# A minibinder on the sheet edge of an OmpA-like domain

The binder covers an exposed β-strand edge, the adjoining sheet face and nearby loops of an OmpA-like domain-containing protein from Shewanella colwelliana. The second strand of this 94-residue minibinder pairs with that edge, while its first helix lies across the face.

Target sequence: MKQLLVVMMSFLLSTPLMAKCPKNINYGDIPFEKNSSYFSGKYTQKLKKLVTETQQGDGYLLLEFPVYKGQTDKKLREYNMWLANRRIDRVKHYLTQSAFSQPIVTRILTASDNDTRSVSLHWCTQTVPQTIMASTADKQSNIDSITSPK

Starting binder: DNILIRIILYIHNDDDGEDYYDYYDIDAKTAEDVLRIVEYILQDIELANDDDDSPRVTSFSVTLLSPDIDPNSPEAVALIAGIRRRLYNFFFLN

This is the structural model for those sequences.
Amino acid sequence: MKQLLVVMMSFLLSTPLMAKCPKNINYGDIPFEKNSSYFSGKYTQKLKKLVTETQQGDGYLLLEFPVYKGQTDKKLREYNMWLANRRIDRVKHYLTQSAFSQPIVTRILTASDNDTRSVSLHWCTQTVPQTIMASTADKQSNIDSITSPK
Amino acid sequence: DNILIRIILYIHNDDDGEDYYDYYDIDAKTAEDVLRIVEYILQDIELANDDDDSPRVTSFSVTLLSPDIDPNSPEAVALIAGIRRRLYNFFFLN
């Protein structure tokens, strides 16, 4: 009896634990010009593709923006944070207008050495693509993703 | 109708003496999804902090931003308290 339970538990844990999903599928970046919170309309095709491919998925969208840490003036850091929020909000508003219905996580990083003016787009699936046969009961316990750097 | 949660991590870098912030806004339909996403965020932070130059989190705040949810409702209070407890355990008891 206990040996069967151990085998059953081992079978349920056969998928490897992986990093949670901050960056499972990278849809690239949406760049912004200095002092602007508007992005070029040519990037709407990227957002349309993202919506189409993820709308019926099981996951969440991560919108990430780094704020360069090298700015030492507090008022300029506050302005940069305010602008980062507006940039993310512009992308999020476009997704909402496109009927995107998945959870959205927005992340602003202020300790970054990265000073690019871009919103990064990462689709994080909560579904492990491997052999999950009883998926509704166990899919939250199976984390199997490849984490990509930003 | 979505639940909108803002988490701010307050970060101090001892090397330059400066304070930084990391903002996370979670926009999800259910409290279960919010809590699950918090766990995913924390695991990502743990993986990113495997070297010596990672910033040190000194405090945090958790705010319910949903305009249509009473922040004093039992459900909202329990959700915010649950998130705060999880963040406290992650950053200050490990």

All structures and binding outcomes here are computational estimates, and none has been measured. Each mutant is compared with the parent sequence, the best design up to that point, and mutations are always in the binder.

## The helix and strand near the target's loops

Q43E puts a charge on a helix glutamine that has no stable contact with the target. What it produces is essentially unaltered predicted binding, so the parent sequence stays. The pose shifts and the glutamate just grazes target A19, probably too peripheral a contact to matter.

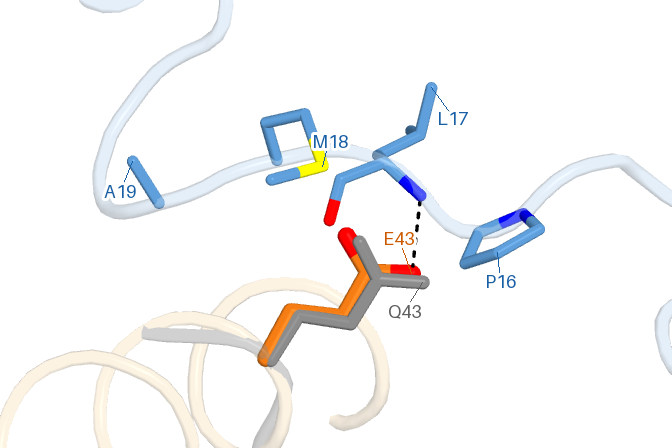
Q43E near target P16, L17, M18 and A19, with the old binder laid onto the new pose, the old side chain gray, the new one orange and target residues blue. These views use one predicted model apiece and draw its polar contacts as dashes; only those that persist from model to model count as bonds in the text.

Y20E replaces a strand tyrosine lying against target K69, T110 and A111. Predicted binding is on par with that of the parent sequence, which is retained. The glutamate still reaches K69 and A111, while binder Y21 and Y23 gain contacts with target M81 and N85, respectively. The ring seems dispensable.

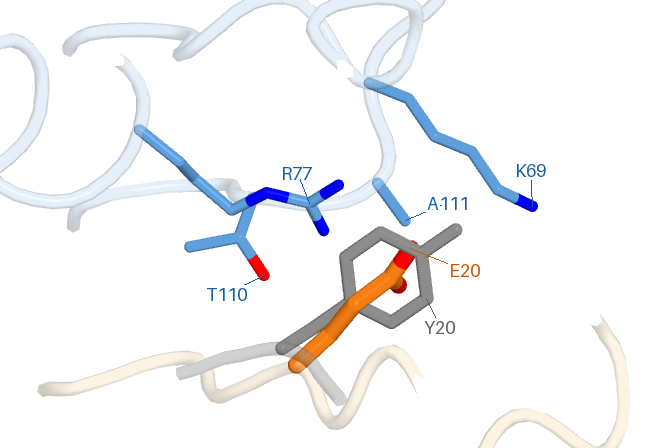
Y20E with target K69, R77, T110 and A111.

D44A removes a helix aspartate that forms a salt bridge with target R107. This mutant is predicted to bind better and becomes the parent sequence. The alanine settles against target A19, binder D22 takes over R107, and binder Y21 gains packing against target M81 and T110, although binder E18 loses its bridge to target R77. A small nonpolar residue may fit beside this loop more easily than a carboxylate, which is costly to shield from water.

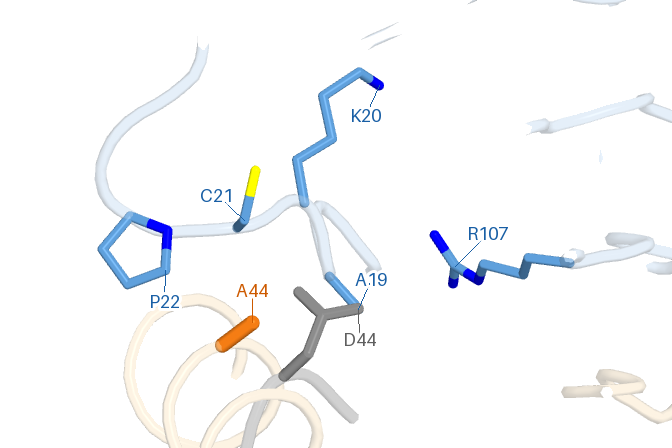
D44A with target A19, K20, C21, P22 and R107.

D22K/A28L reverses the charge paired with target R107 and enlarges the alanine resting on target P103. The computed result is far weaker binding, and both mutations are dropped. The binder cannot be placed reliably, so there are no new contacts to read. Repulsion from R107 and crowding at P103 are both plausible, but the pair does not separate them.

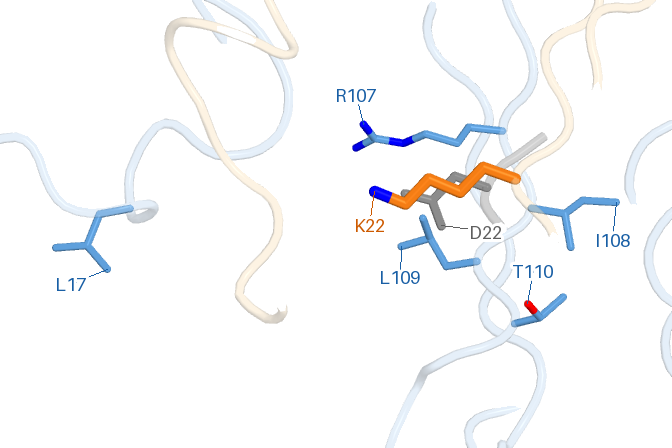
D22K with target L17, R107, I108, L109 and T110.

## The sheet face and its margins

D33Q/I37V neutralizes a helix aspartate with no persistent target partner and shortens an isoleucine touching target Y60 and P103. Modelled binding is better than that of the parent sequence, and both mutations are carried forward. Both new side chains meet P103, and binder K29 reaches target S101. Binder Y21 loses its backbone pairing with target T110, and binder A44 loosens from target A19. The helix may sit more comfortably over the proline, though neither mutation can be credited alone.

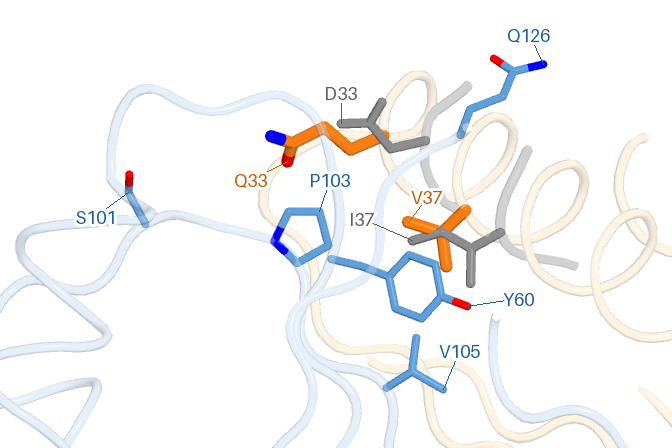
D33Q/I37V with target Y60, S101, P103, V105 and Q126.

Y40D/A44I changes a tyrosine lying against target Y60 and Q126, and an alanine now only skimming the target loop from M18 to P22. The mutant is expected to bind about as well and is not kept. The aspartate hydrogen-bonds to Y60 and the isoleucine meets target K20 and C21, but binder D22 loses its bridge to target R107. Gains and losses may cancel.

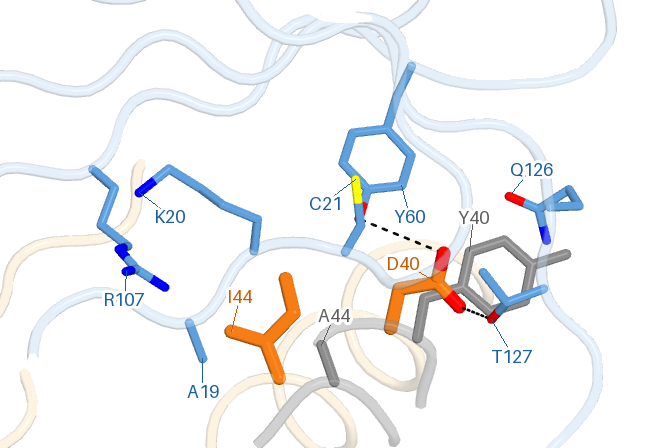
Y40D/A44I with target A19, K20, C21, Y60, R107, Q126 and T127.

R36S/D53G shortens a helix arginine that brushes target D58 and removes a loop aspartate with no stable target contact. It produces weaker predicted binding, so the parent sequence stands. The serine hydrogen-bonds to target Q126 and the glycine finds no partner, while binder N49 and P55 lose target M18 and L17. Either the loss of a long side chain or a more flexible loop could be responsible.

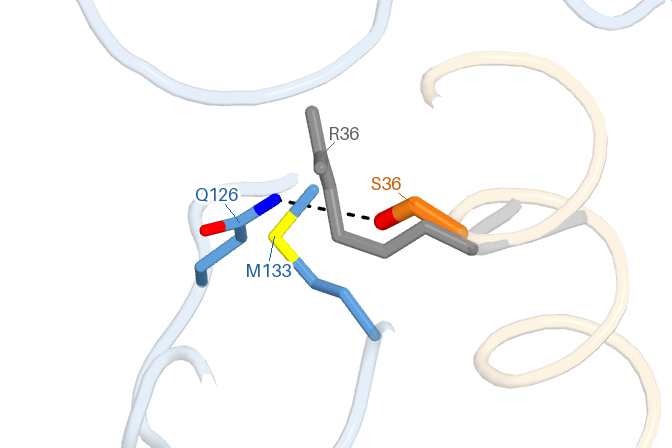
R36S with target Q126 and M133, the old binder laid onto the new pose.

## The paired strand and its surroundings

D15I/I26S alters a loop aspartate without a target partner and a strand isoleucine in light contact with target I104 and V105. Computed binding is far worse than that of the parent sequence, and the pair is discarded. Binder I15 makes no lasting contact, and S26 still grazes target I104. The contacts do not explain so large a drop. Serine might destabilize the binder's strand or core, but the loop mutation could also contribute.

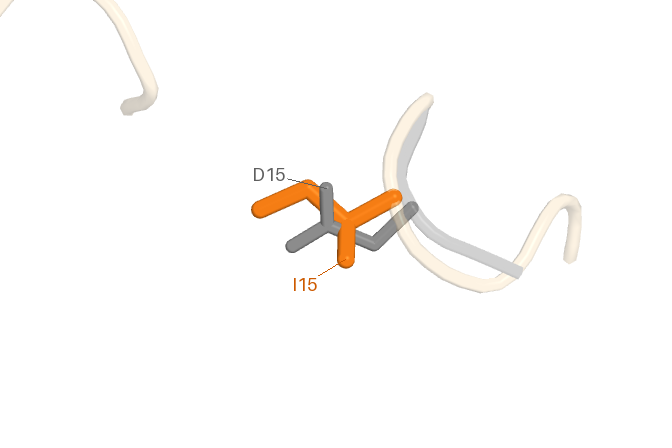
D15I, with the old binder laid onto the new pose and no target residue close enough to draw.

Y23I/Y40S replaces two tyrosines, the first now only brushing target T106, R107 and I108, the second resting against target Y60 and Q126. The mutant is predicted to bind better and becomes the parent sequence. Binder I23 makes a backbone hydrogen bond with target I108, and binder S40 hydrogen-bonds to Y60. Binder Y21 also regains its pairing with target T110, and binder I26 meets target V105. A β-branched residue favors strand geometry, and a smaller helix residue may let the strands close up, so either could help.

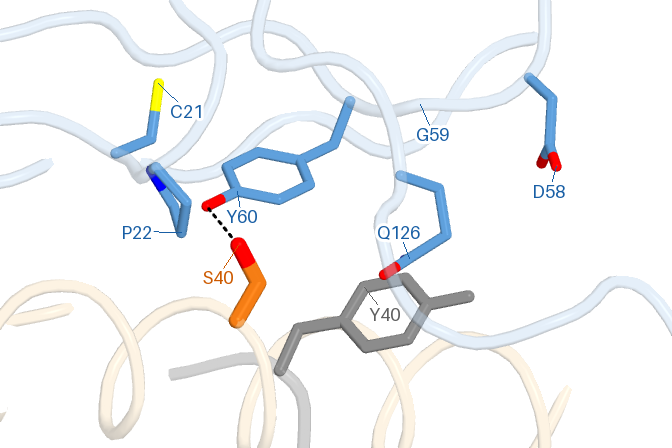
Y40S with target C21, P22, D58, G59, Y60 and Q126.

I23W/A44Q enlarges both the isoleucine paired with target I108 and the alanine nestled against target A19 and C21. The modelled result is weaker binding, and neither is kept. Tryptophan preserves the backbone bond and contacts target M81 and I108, but binder Y21 loses M81. The glutamine only skims target C21, Y60 and L62. The indole may displace its neighbor, or the polar glutamine may suit this patch poorly, as aspartate seems to.

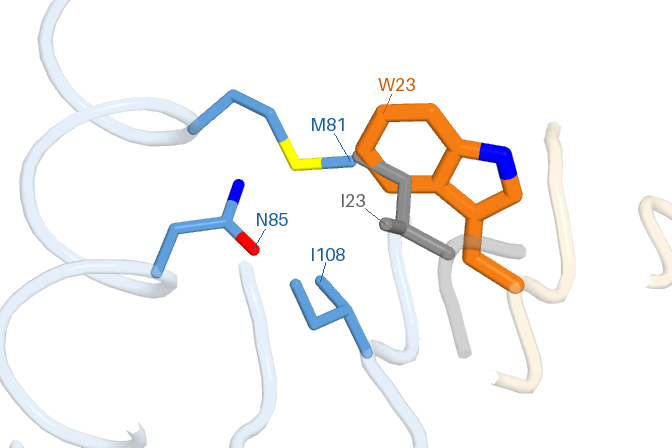
I23W with target M81, N85 and I108.

N13T/A28I changes a first-strand asparagine with no regular target contact and the alanine against target P103. Predicted binding is worse than that of the parent sequence, which stays. The threonine gains no partner and the isoleucine keeps P103, but binder K29 loses target S101. Both mutants that enlarge position 28 fare poorly, suggesting limited room, although each carries a second mutation.

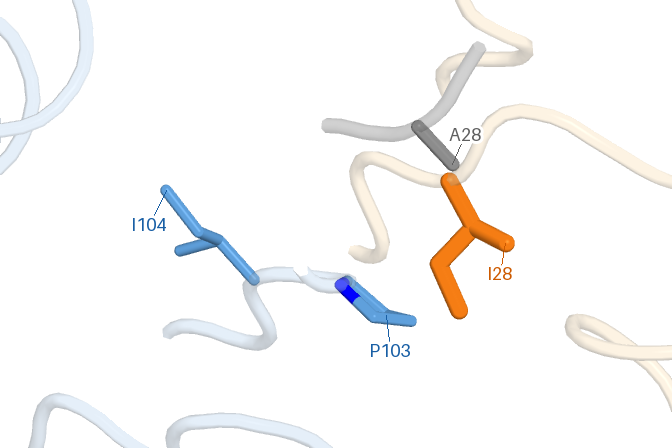
A28I with target P103 and I104.

## The flanks of the helix and strand

I11M/Q43H replaces a first-strand isoleucine that does not engage the target and a glutamine now hydrogen-bonded to target T127. In the model this mutant binds about as well, and it is not adopted. The methionine stays unengaged, while the histidine leans on target P22. As with Q43E, position 43 appears tolerant.

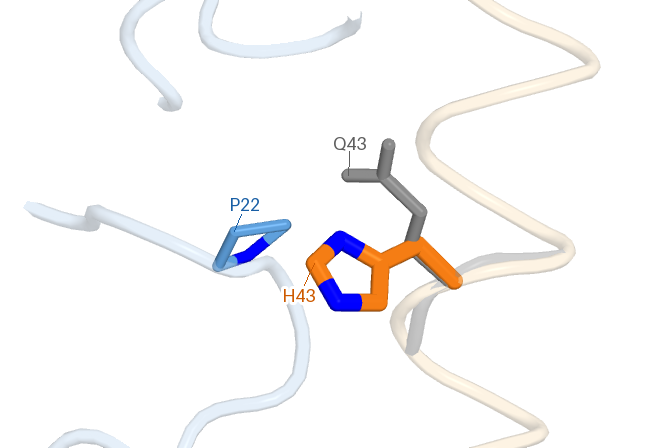
Q43H with target P22, the old binder laid onto the new pose.

D22H/R36F removes the aspartate bridging to target R107 and the arginine that now bridges to target D58 and touches Q126. It leaves computed binding essentially unaltered, and the parent sequence remains. The histidine contacts target L17 and L109, the phenylalanine covers target G59, Y60 and Q126, and binder I11 also reaches L17. New packing probably offsets the lost charge pairs.

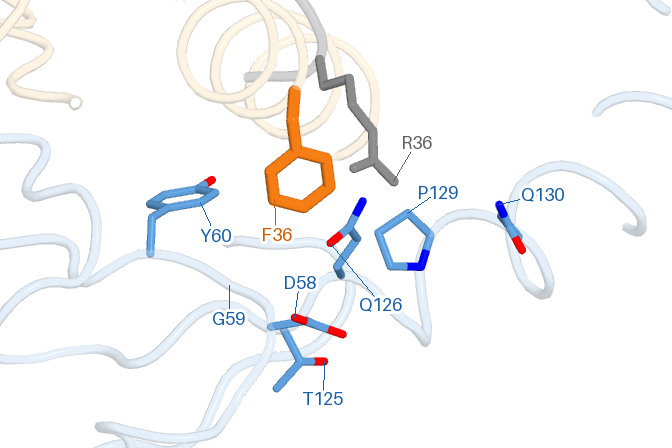
R36F with target D58, G59, Y60, T125, Q126, P129 and Q130.

D15W/D25T changes the unengaged loop aspartate and a strand aspartate whose backbone pairs with target T106. Expected binding is level with that of the parent sequence, so neither is retained. The tryptophan finds no stable contact, the threonine keeps the pairing, and binder I23 picks up target M81. Tolerance of a bulky hydrophobe at 15 points toward I26S as the problem in D15I/I26S, without proving it.

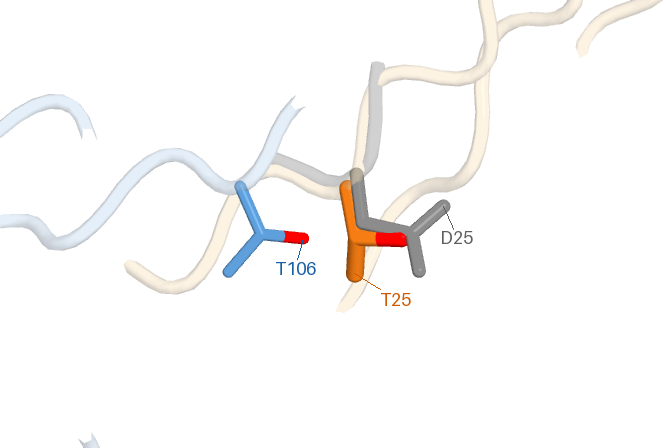
D25T with target T106.

Y24N/D25L replaces a tyrosine that lies against and hydrogen-bonds to target R107, along with the aspartate paired with target T106. The mutant is predicted to bind about as well and is not carried forward. The new residues preserve those interactions, although binder D22 loses its bridge to R107 and binder I26 slips from target V105. Position 25 likely accepts varied side chains because it works through its backbone.

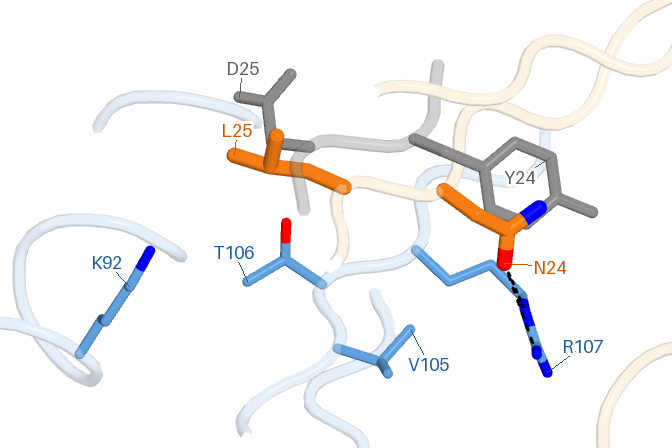
Y24N/D25L with target K92, V105, T106 and R107.

## The whole interface

The best design in the series carries Y23I/D33Q/I37V/Y40S/D44A. It is predicted to bind far better than the starting binder, and its interface is modelled with confidence.

Final binder: DNILIRIILYIHNDDDGEDYYDIYDIDAKTAEQVLRVVESILQAIELANDDDDSPRVTSFSVTLLSPDIDPNSPEAVALIAGIRRRLYNFFFLN

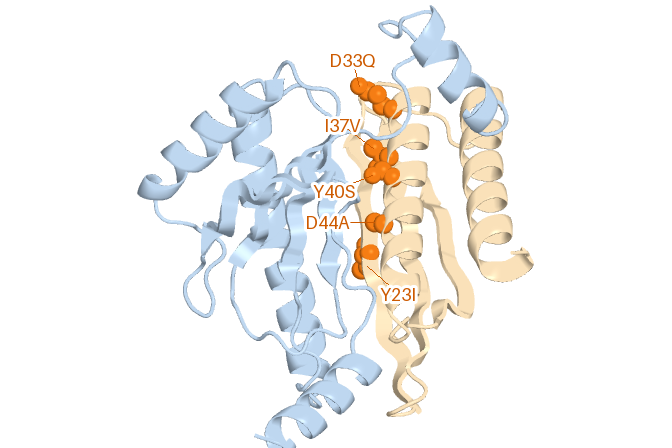
The final complex, with the target pale blue, the binder pale orange and side chains that differ from the start as orange spheres.

The predictions favor a continuous strand pairing, with the backbones of binder positions 21, 23, 25 and 27 bonded to target T110, I108, T106 and I104. Along that strand, the best design has isoleucines at 23 and 26 and a small alanine at 28. Binder Y21 covers target M81 and binder D27 bridges to target K92, though neither is varied here. Target R107 accepts a hydrogen bond from tyrosine or asparagine at binder position 24, and its bridge to binder D22 appears replaceable.

On the binder's helix, the predictions favor modest, uncharged side chains: Q33 against target P103, V37 against target Y60 and V105, S40 bonded to Y60, and A44 beside target A19 and C21. Only the gain at 44 is isolated by a single mutation. Position 36 accommodates arginine or phenylalanine, while 20, 25 and 43 tolerate the substitutions tried.

The clearest thing to avoid is aspartate at binder position 44. With the caution due to paired mutations, the predictions also argue against lysine at 22, tryptophan at 23, serine at 26 or 36, bulk at 28, glutamine at 44 and glycine at 53.